Side-chain swaps in a nanobody against a PTS sugar transporter subunit IIB

The starting design is a nanobody of 123 residues that sits against a helix, a loop and a strand of subunit IIB of a PTS sugar transporter from Erysipelotrichaceae. All structures and outcomes described here are computed, and none comes from experiment. Residues are numbered sequentially along each chain, without an antibody numbering scheme.

The target sequence is: MKILLLCCFGVSVDVLKKRMLQQIEEEQLDYTISVSALSEASLTGKDADVILLTPQVRFNLSKIKSLFPEKEVSCIDAQDFKQGNGQAVIAFVKNYLGNKDKK

The starting nanobody is: QVQLQESGGGLVQAGGSLRLSCAASERTSDFHLMGWFRQAPGREREFLAQISWFKGRTYYAESVKDRTTISRDNAKNTVYLEMNNLNADDTGIYFCAAIDGYTSGRAEKYAYWGQGTQVTVSS

Backbone model:
Amino acid sequence: MKILLLCCFGVSVDVLKKRMLQQIEEEQLDYTISVSALSEASLTGKDADVILLTPQVRFNLSKIKSLFPEKEVSCIDAQDFKQGNGQAVIAFVKNYLGNKDKK
Amino acid sequence: QVQLQESGGGLVQAGGSLRLSCAASERTSDFHLMGWFRQAPGREREFLAQISWFKGRTYYAESVKDRTTISRDNAKNTVYLEMNNLNADDTGIYFCAAIDGYTSGRAEKYAYWGQGTQVTVSS
């Protein structure tokens, strides 16, 4: 499972990414995380299974969904991003995957 | 850009030991998992061992776990592989690899790779 974080120039995701990685290790999930600028999304999104936009680029959600209609494309909750709540973001991804399997 | 540099390879006698080092060119704060693989001529790349950065959890391939140790020195950004009781089947190129994530020894998940170091076991 490859998670792509899409962000804009000058936005740091380092704190959130580190806390997501800590949660991934704690739960021993077979997940990886990569980070990409929105401008590179058409290339970097090809290898991703889940694409998460930071709140700063939320207005691009429809565009990214149209590029990858078969993939999960969502925006990270603004409060989770501000607080660096890696646990909540990982819980969201797990919940999506669980629901996908039921359909 | 992260570069991984393996060292410590060479010629060893059967029954001997190897100790390989893998140094990262940058701080590994972006790395979560580092691993060792090897590839014999004409064979697929084989997982040997991995170690996580935050918890130091290790995972070993069943075929080598009784004679293999992976360890790390976070201050030096270096991961080590020790393997004892070598035989001819241990001959190959040994690769260090890294990824931001977790996997159970799957090579296709690893994003960063060293150039490899040759280990040759003679009888």
């Amino acid at each position: 499972m490859k998670i792509l974080l899409l962000c804009c120039f000058g936005v740091s995701v380092d704190v959130l990414k580190k806390r997501m990685l800590q949660q991934i290790e704690e739960e021993q999930l077979d997940y990886t995380i990569s980070v990409s600028a929105l401008s590179e999304a058409s290339l970097t999104g090809k290898d991703a299974d889940v694409i998460l936009l930071t709140p700063q680029v939320r207005f691009n959600l429809s565009k990214i969904k149209s590029l990858f209609p078969e993939k999960e494309v969502s925006c990270i909750d603004a409060q989770d991003f501000k607080q660096g709540n890696g646990q909540a973001v990982i819980a969201f991804v797990k919940n999506y995957l669980g629901n996908k399997d039921k359909k | 850009q992260v570069q991984l540099q393996e060292s410590g390879g060479g010629l060893v006698q059967a029954g001997g030991s190897l100790r390989l080092s893998c140094a990262a060119s940058e701080r590994t704060s972006d790395f979560h998992l580092m691993g060792w693989f090897r590839q014999a001529p004409g064979r697929e790349r084989e997982f040997l061992a991995q170690i996580s950065w935050f918890k130091g959890r290790t995972y070993y391939a069943e075929s080598v776990k009784d004679r293999t140790t992976i360890s790390r020195d976070n201050a030096k950004n270096t991961v080590y592989l020790e393997m004892n009781n070598l035989n001819a089947d241990d001959t190959g190129i040994y690769f260090c690899a890294a990824i931001d994530g977790y996997t159970s020894g799957r090579a296709e998940k690893y994003a960063y790779w060293g150039q490899g170091t040759q280990v040759t076991v003679s009888s």

CDR1 and CDR2 face the target helix. Binder H32 lies against target L21 and E25, and F54 against Q22 and E25. Binder H32, S52, K55 and R57 hydrogen-bond to target E25, while K55 and R57 form salt bridges with E26. In CDR3, the backbones of D100 and Y102 pair with those of target I33 and Y31, and I99 rests on target T32. Binder D100 also forms a salt bridge with target K17, and binder R106 with target D30. Each step tests swaps on the best design so far, called the current lead.

The first step swaps Y to M at position 102, T to D at position 103 and K to L at position 109, and is predicted to impair binding severely. No reliable pose emerges. Y102 had hydrogen-bonded to target Q28 and rested against Q28 and L29, while T103 and K109 both grazed target D30. Losing the aromatic ring or adding negative charge near that aspartate could be responsible, but the effects cannot be separated.

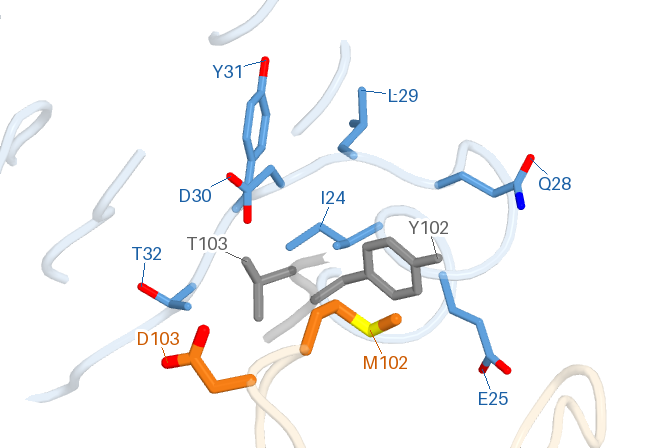
Y to M at position 102 and T to D at position 103 near target Q28, L29, D30 and Y31, with old side chains gray, new ones orange and target residues blue. Each close-up shows one of several predicted models, with close polar atoms joined by dashes; the text goes by what most predictions agree on, which may be fewer bonds.

The next step swaps W to K at position 53 in CDR2, and predicted binding is stronger. The tryptophan had no persistent contact with the target, and the lysine only brushes target E25. Neighbouring F54 now also reaches target K18. A positive charge may suit this acidic end of the helix, or removing the bulky ring may let the loop settle. K53 is carried forward.

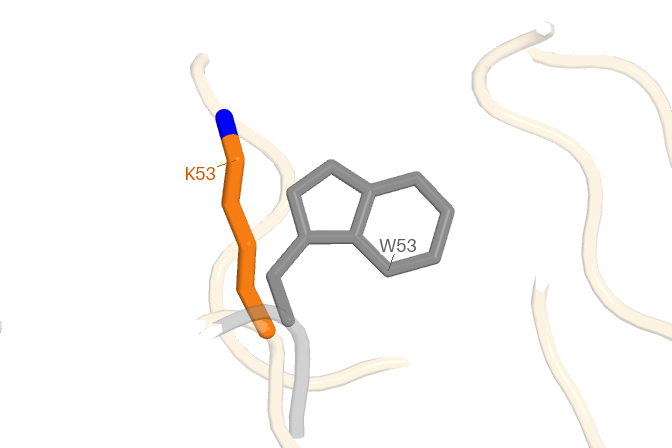
W to K at position 53, with no target residue close enough to be drawn.

Swapping S to T at position 52 leaves predicted binding about the same. Both residues lie against target E25 and hydrogen-bond to it, so the extra methyl group seems to fit without adding anything. The current lead keeps its serine.

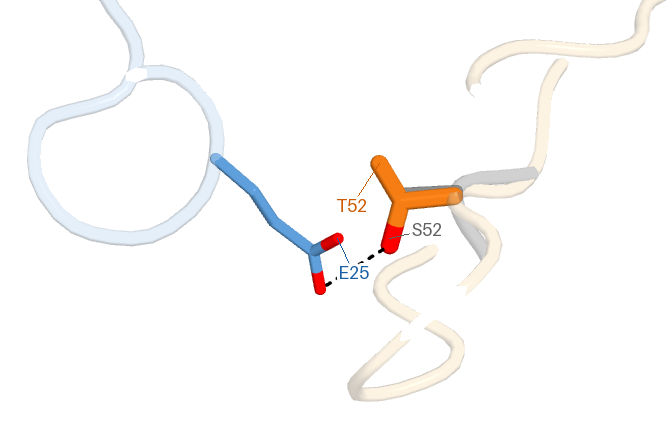
S to T at position 52, beside target E25.

With G to R at position 101, the design scores far below the current lead and has no dependable pose. The glycine lies between the two CDR3 residues that pair with the target strand, lightly touching target L21, I24, Y31 and T32. There is probably too little room here for arginine, and the swap is dropped.

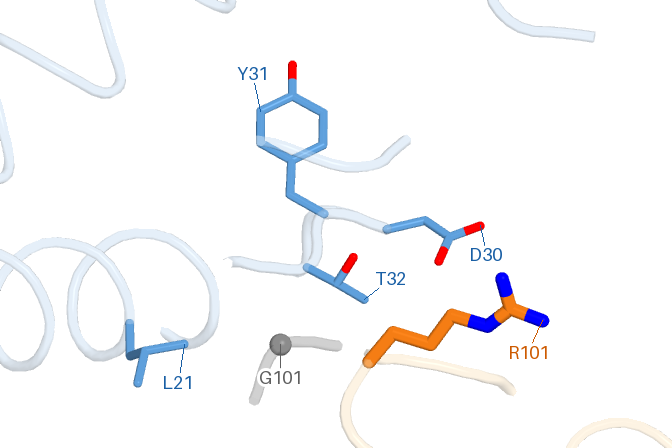
G to R at position 101, with target L21, D30, Y31 and T32.

Two swaps in CDR1, D to E at position 30 and H to M at position 32, are together predicted to improve binding. Binder D30 had only skimmed target K18 and L21, whereas the longer glutamate lies against both. Methionine contacts target L21 and E25, as histidine did. The added reach at position 30 is a plausible explanation, although neither swap is tested alone. Both enter the current lead.

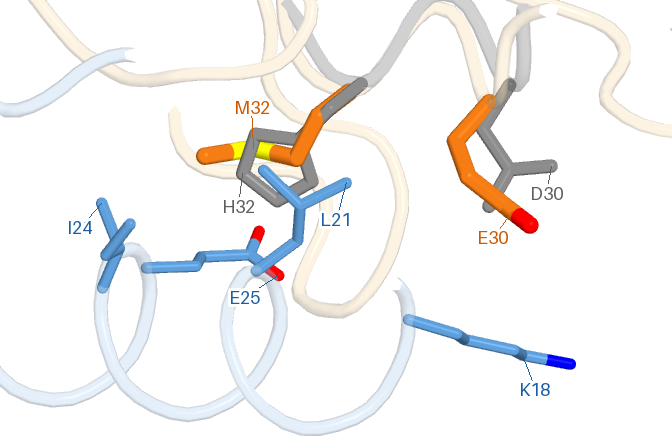
D to E at position 30 and H to M at position 32, with target K18, L21, I24 and E25.

The variant with D to N at position 100 is predicted to bind more weakly. Asparagine keeps the backbone hydrogen bond with target I33 and the contact with L21, but loses the salt bridge and packing with K17. Binder E30 also slips off target L21. Since the two side chains are nearly the same shape, the negative charge appears to be what matters, and D100 stays.

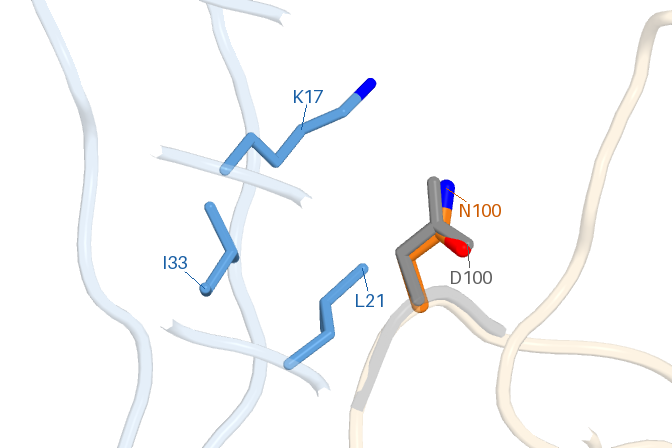
D to N at position 100, with target K17, L21 and I33.

Predicted binding is much weaker after swapping F to L at position 54. In the current lead, the phenylalanine spreads across target K18, L21, Q22 and E25. Leucine retains Q22 and E25, including the backbone hydrogen bond to E25, but no longer reaches K18 or L21. Binder E30 also loses target L21, and R57 loses its hydrogen bond to the backbone of target E26. Hydrophobicity alone seems insufficient where a broad ring can span neighbouring turns of the helix, and F54 is retained.

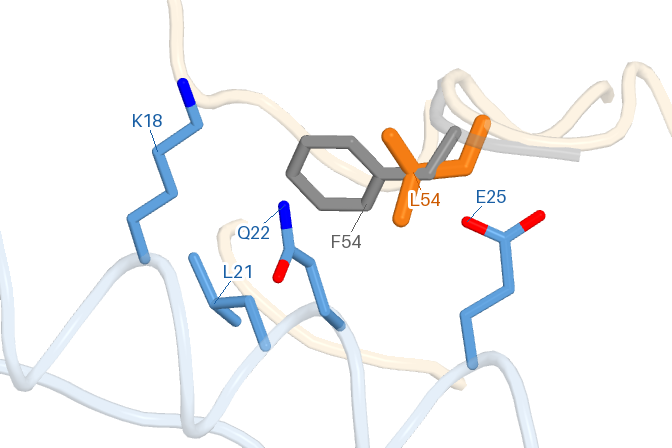
F to L at position 54, with target K18, L21, Q22 and E25.

Swapping M to S at position 32 gives a design that scores above the current lead. Serine still touches target L21 but gives up the methionine's contact with E25. The contacts do not explain the gain, though a small side chain may ease crowding beside the helix. S32 is carried forward.

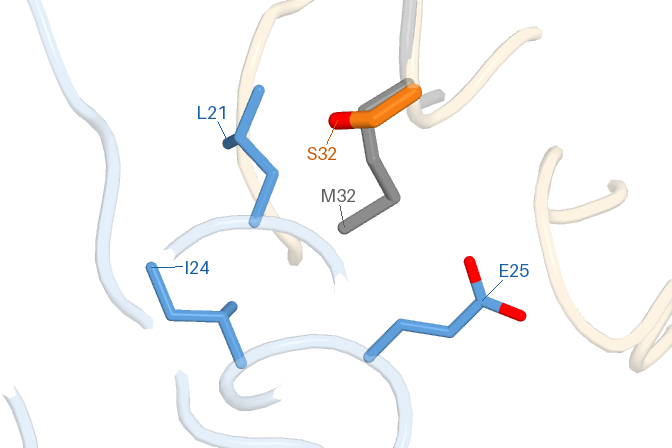
M to S at position 32, with target L21, I24 and E25.

The following step swaps K to E at position 109 and is predicted to impair binding greatly. In the current lead, this lysine forms a salt bridge with target D30, and with glutamate the nanobody can no longer be placed reliably. Reversing the charge probably turns attraction into repulsion, and the lysine stays.

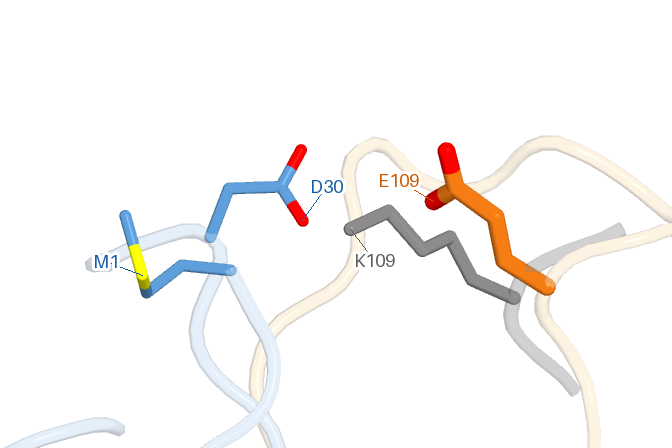
K to E at position 109, laid onto the earlier design's pose, with target M1 and D30.

At the same site, K to P at position 109 scores far below the current lead. Again no trustworthy pose is found. Proline cannot form the salt bridge with target D30 and also restricts the backbone, and either could matter in this version of CDR3. The current lead is unchanged.

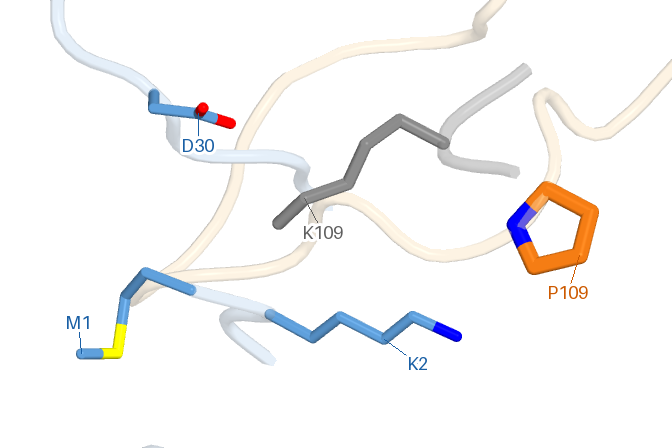
K to P at position 109, laid onto the earlier design's pose, with target M1, K2 and D30.

Combining G to V at position 56 with T to A at position 103 is predicted to impair binding. Before and after the swaps, position 56 makes only glancing contact with target E25, and position 103 with target D30. The differences appear elsewhere. Binder R57 gains packing and a hydrogen bond with target Q28 but loses its bond to the E26 backbone, and binder E30 leaves target K18 and L21. This suggests a shift in how the loops sit, which cannot be assigned to one swap, and neither is kept.

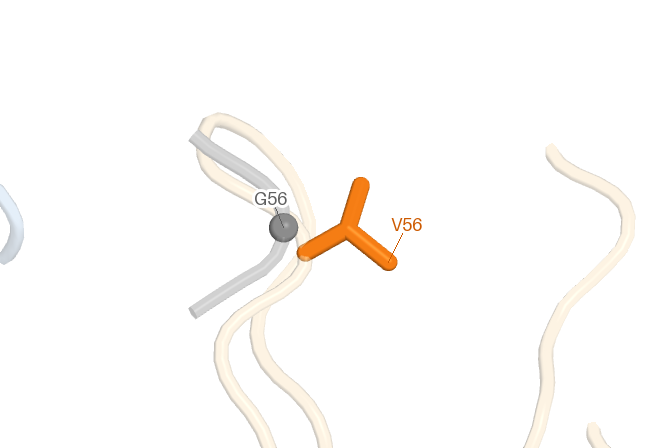
G to V at position 56, with no target residue close enough to be drawn.

With S to R at position 52 and F to N at position 54, predicted binding is far weaker. The serine's hydrogen bond to target E25 and the phenylalanine's broad cover of the helix give way to an uncertain pose. Arginine may be too large for its site, and asparagine offers little nonpolar surface. The result fits the earlier sensitivity of position 54 without isolating it, and both swaps are dropped.

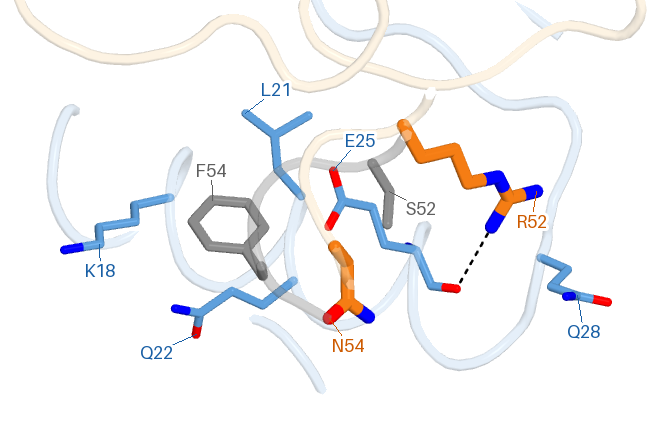
S to R at position 52 and F to N at position 54, with target K18, L21, Q22, E25 and Q28.

A design carrying E to D at position 30 and D to N at position 100 is predicted to bind more weakly than the current lead. The shorter acid at binder position 30 loses its hold on target K18 and L21, and N100 again loses target K17 while still pairing with I33. Because the asparagine was unfavourable by itself, this step says little about the separate cost of shortening E30. Neither swap is kept.

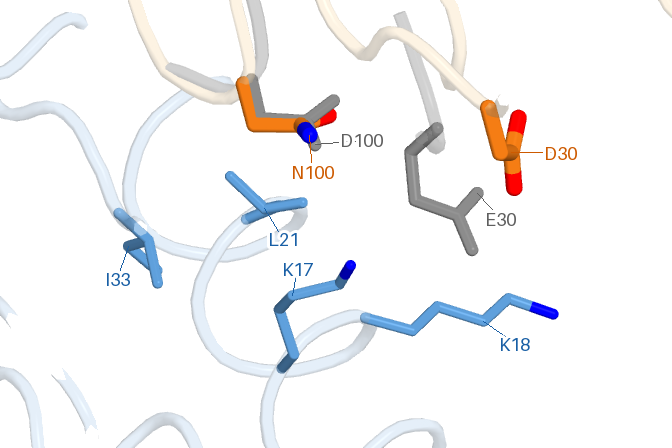
E to D at position 30 and D to N at position 100, with target K17, K18, L21 and I33.

The next step swaps S to T at position 52, S to R at position 104 and K to P at position 109, and is predicted to improve binding. Threonine preserves the hydrogen bond to target E25. R104 hydrogen-bonds to target Q28, where serine had no lasting contact. Proline gives up the salt bridge with target D30 and merely grazes T32, but binder T103 now hydrogen-bonds to that aspartate. Earlier, the threonine swap alone was neutral and the proline swap alone was strongly unfavourable. R104 may therefore compensate, by supplying a new contact and restoring the positive charge of CDR3, but it is never tested alone. All three are carried forward.

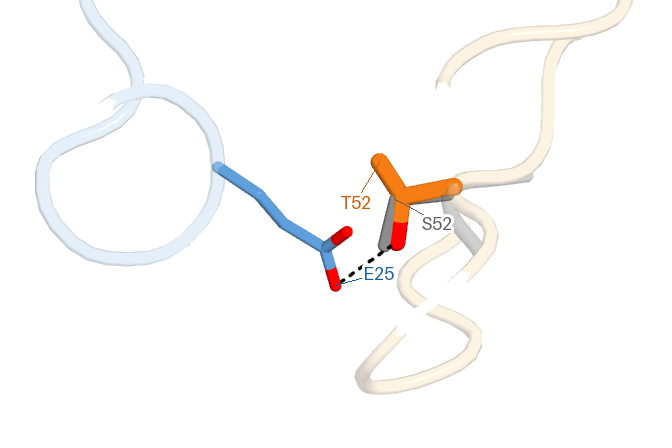
S to T at position 52, beside target E25.

Swapping G to D at position 101 and E to Q at position 108 yields a design that scores far below the current lead. Its placement on the target is unresolved. E108 had no regular target contact, whereas G101 lay close to target L21, I24, Y31 and T32. As with arginine, crowding at position 101 is the likelier cause, although the second swap may contribute. Both are discarded.

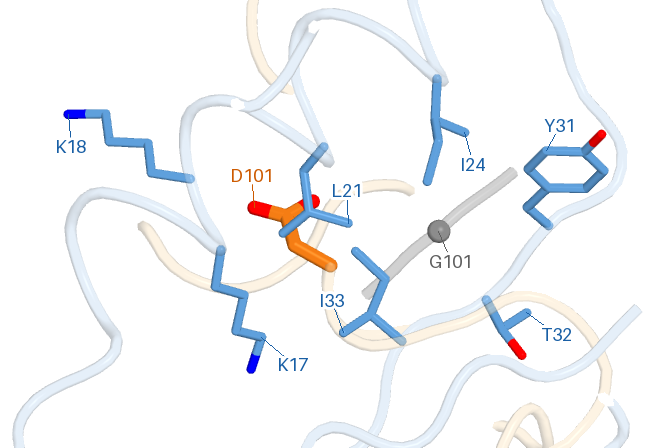
G to D at position 101, laid onto the earlier design's pose, with target residues including L21, I24, Y31 and T32.

Predicted binding is much weaker with T to M at position 52, R to L at position 57 and P to S at position 109. Methionine still touches target E25 but loses the hydrogen bond. Leucine rests against target Q28, giving up the arginine's salt bridge with E26 and its bonds to the backbones of E25 and E26. S109 makes no persistent contact, and binder T103 loses its bond to target D30. Stripping polar partners from the acidic end of the helix probably accounts for much of the loss, though no single swap can be blamed. The current lead stands.

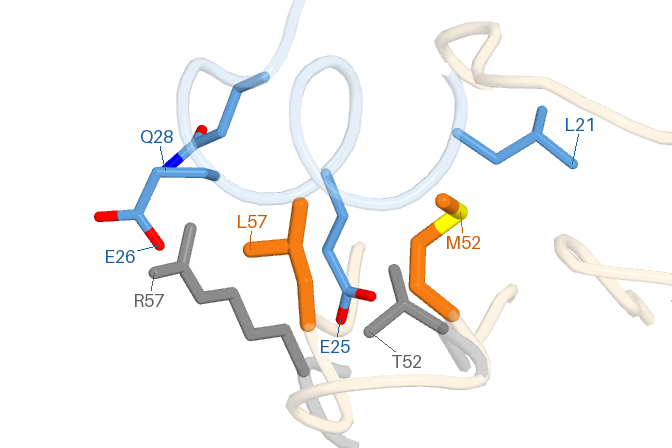
T to M at position 52 and R to L at position 57, with target L21, E25, E26 and Q28.

The best design overall carries E30, S32, T52, K53, R104 and P109. It is predicted to bind much more tightly than the starting nanobody, and its interface is modelled with confidence.

Its sequence is: QVQLQESGGGLVQAGGSLRLSCAASERTSEFSLMGWFRQAPGREREFLAQITKFKGRTYYAESVKDRTTISRDNAKNTVYLEMNNLNADDTGIYFCAAIDGYTRGRAEPYAYWGQGTQVTVSS

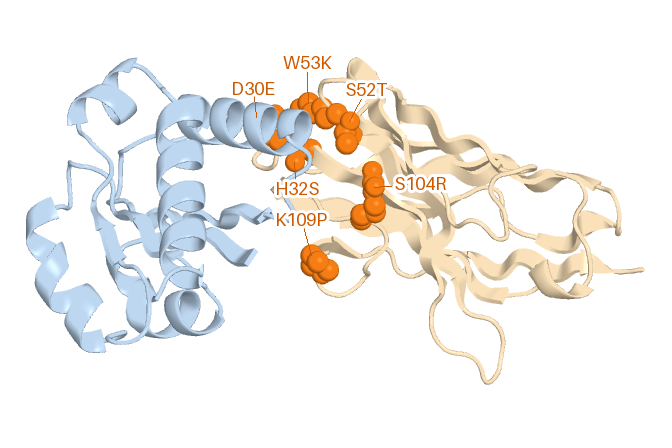
The final complex, with the target pale blue, the binder pale orange and the side chains that differ from the start as orange spheres.

Along the target helix, the predictions favor an aromatic ring at binder position 54 to cover K18, L21, Q22 and E25, and an aspartate at position 100 to pair with K17. The preferred design also has a glutamate at position 30 that reaches K18 and L21, and a small serine at position 32. Around target E25 and E26, the predictions favor serine or threonine at position 52, lysine over tryptophan at 53, and keeping arginine at 57.

Along the target strand and loop, the favored arrangement keeps the backbone pairing of binder D100 and Y102, with glycine between them. Target Q28 and D30 are met by hydrogen-bond donors and positive charge, here from binder T103, R104 and R106. The predictions argue against bulky or charged side chains at position 101, a smaller residue at 54, neutralizing D100, long side chains at 52, and acidic residues facing target D30. They also argue against removing K109 on its own, since its replacement fares well only alongside T52 and R104.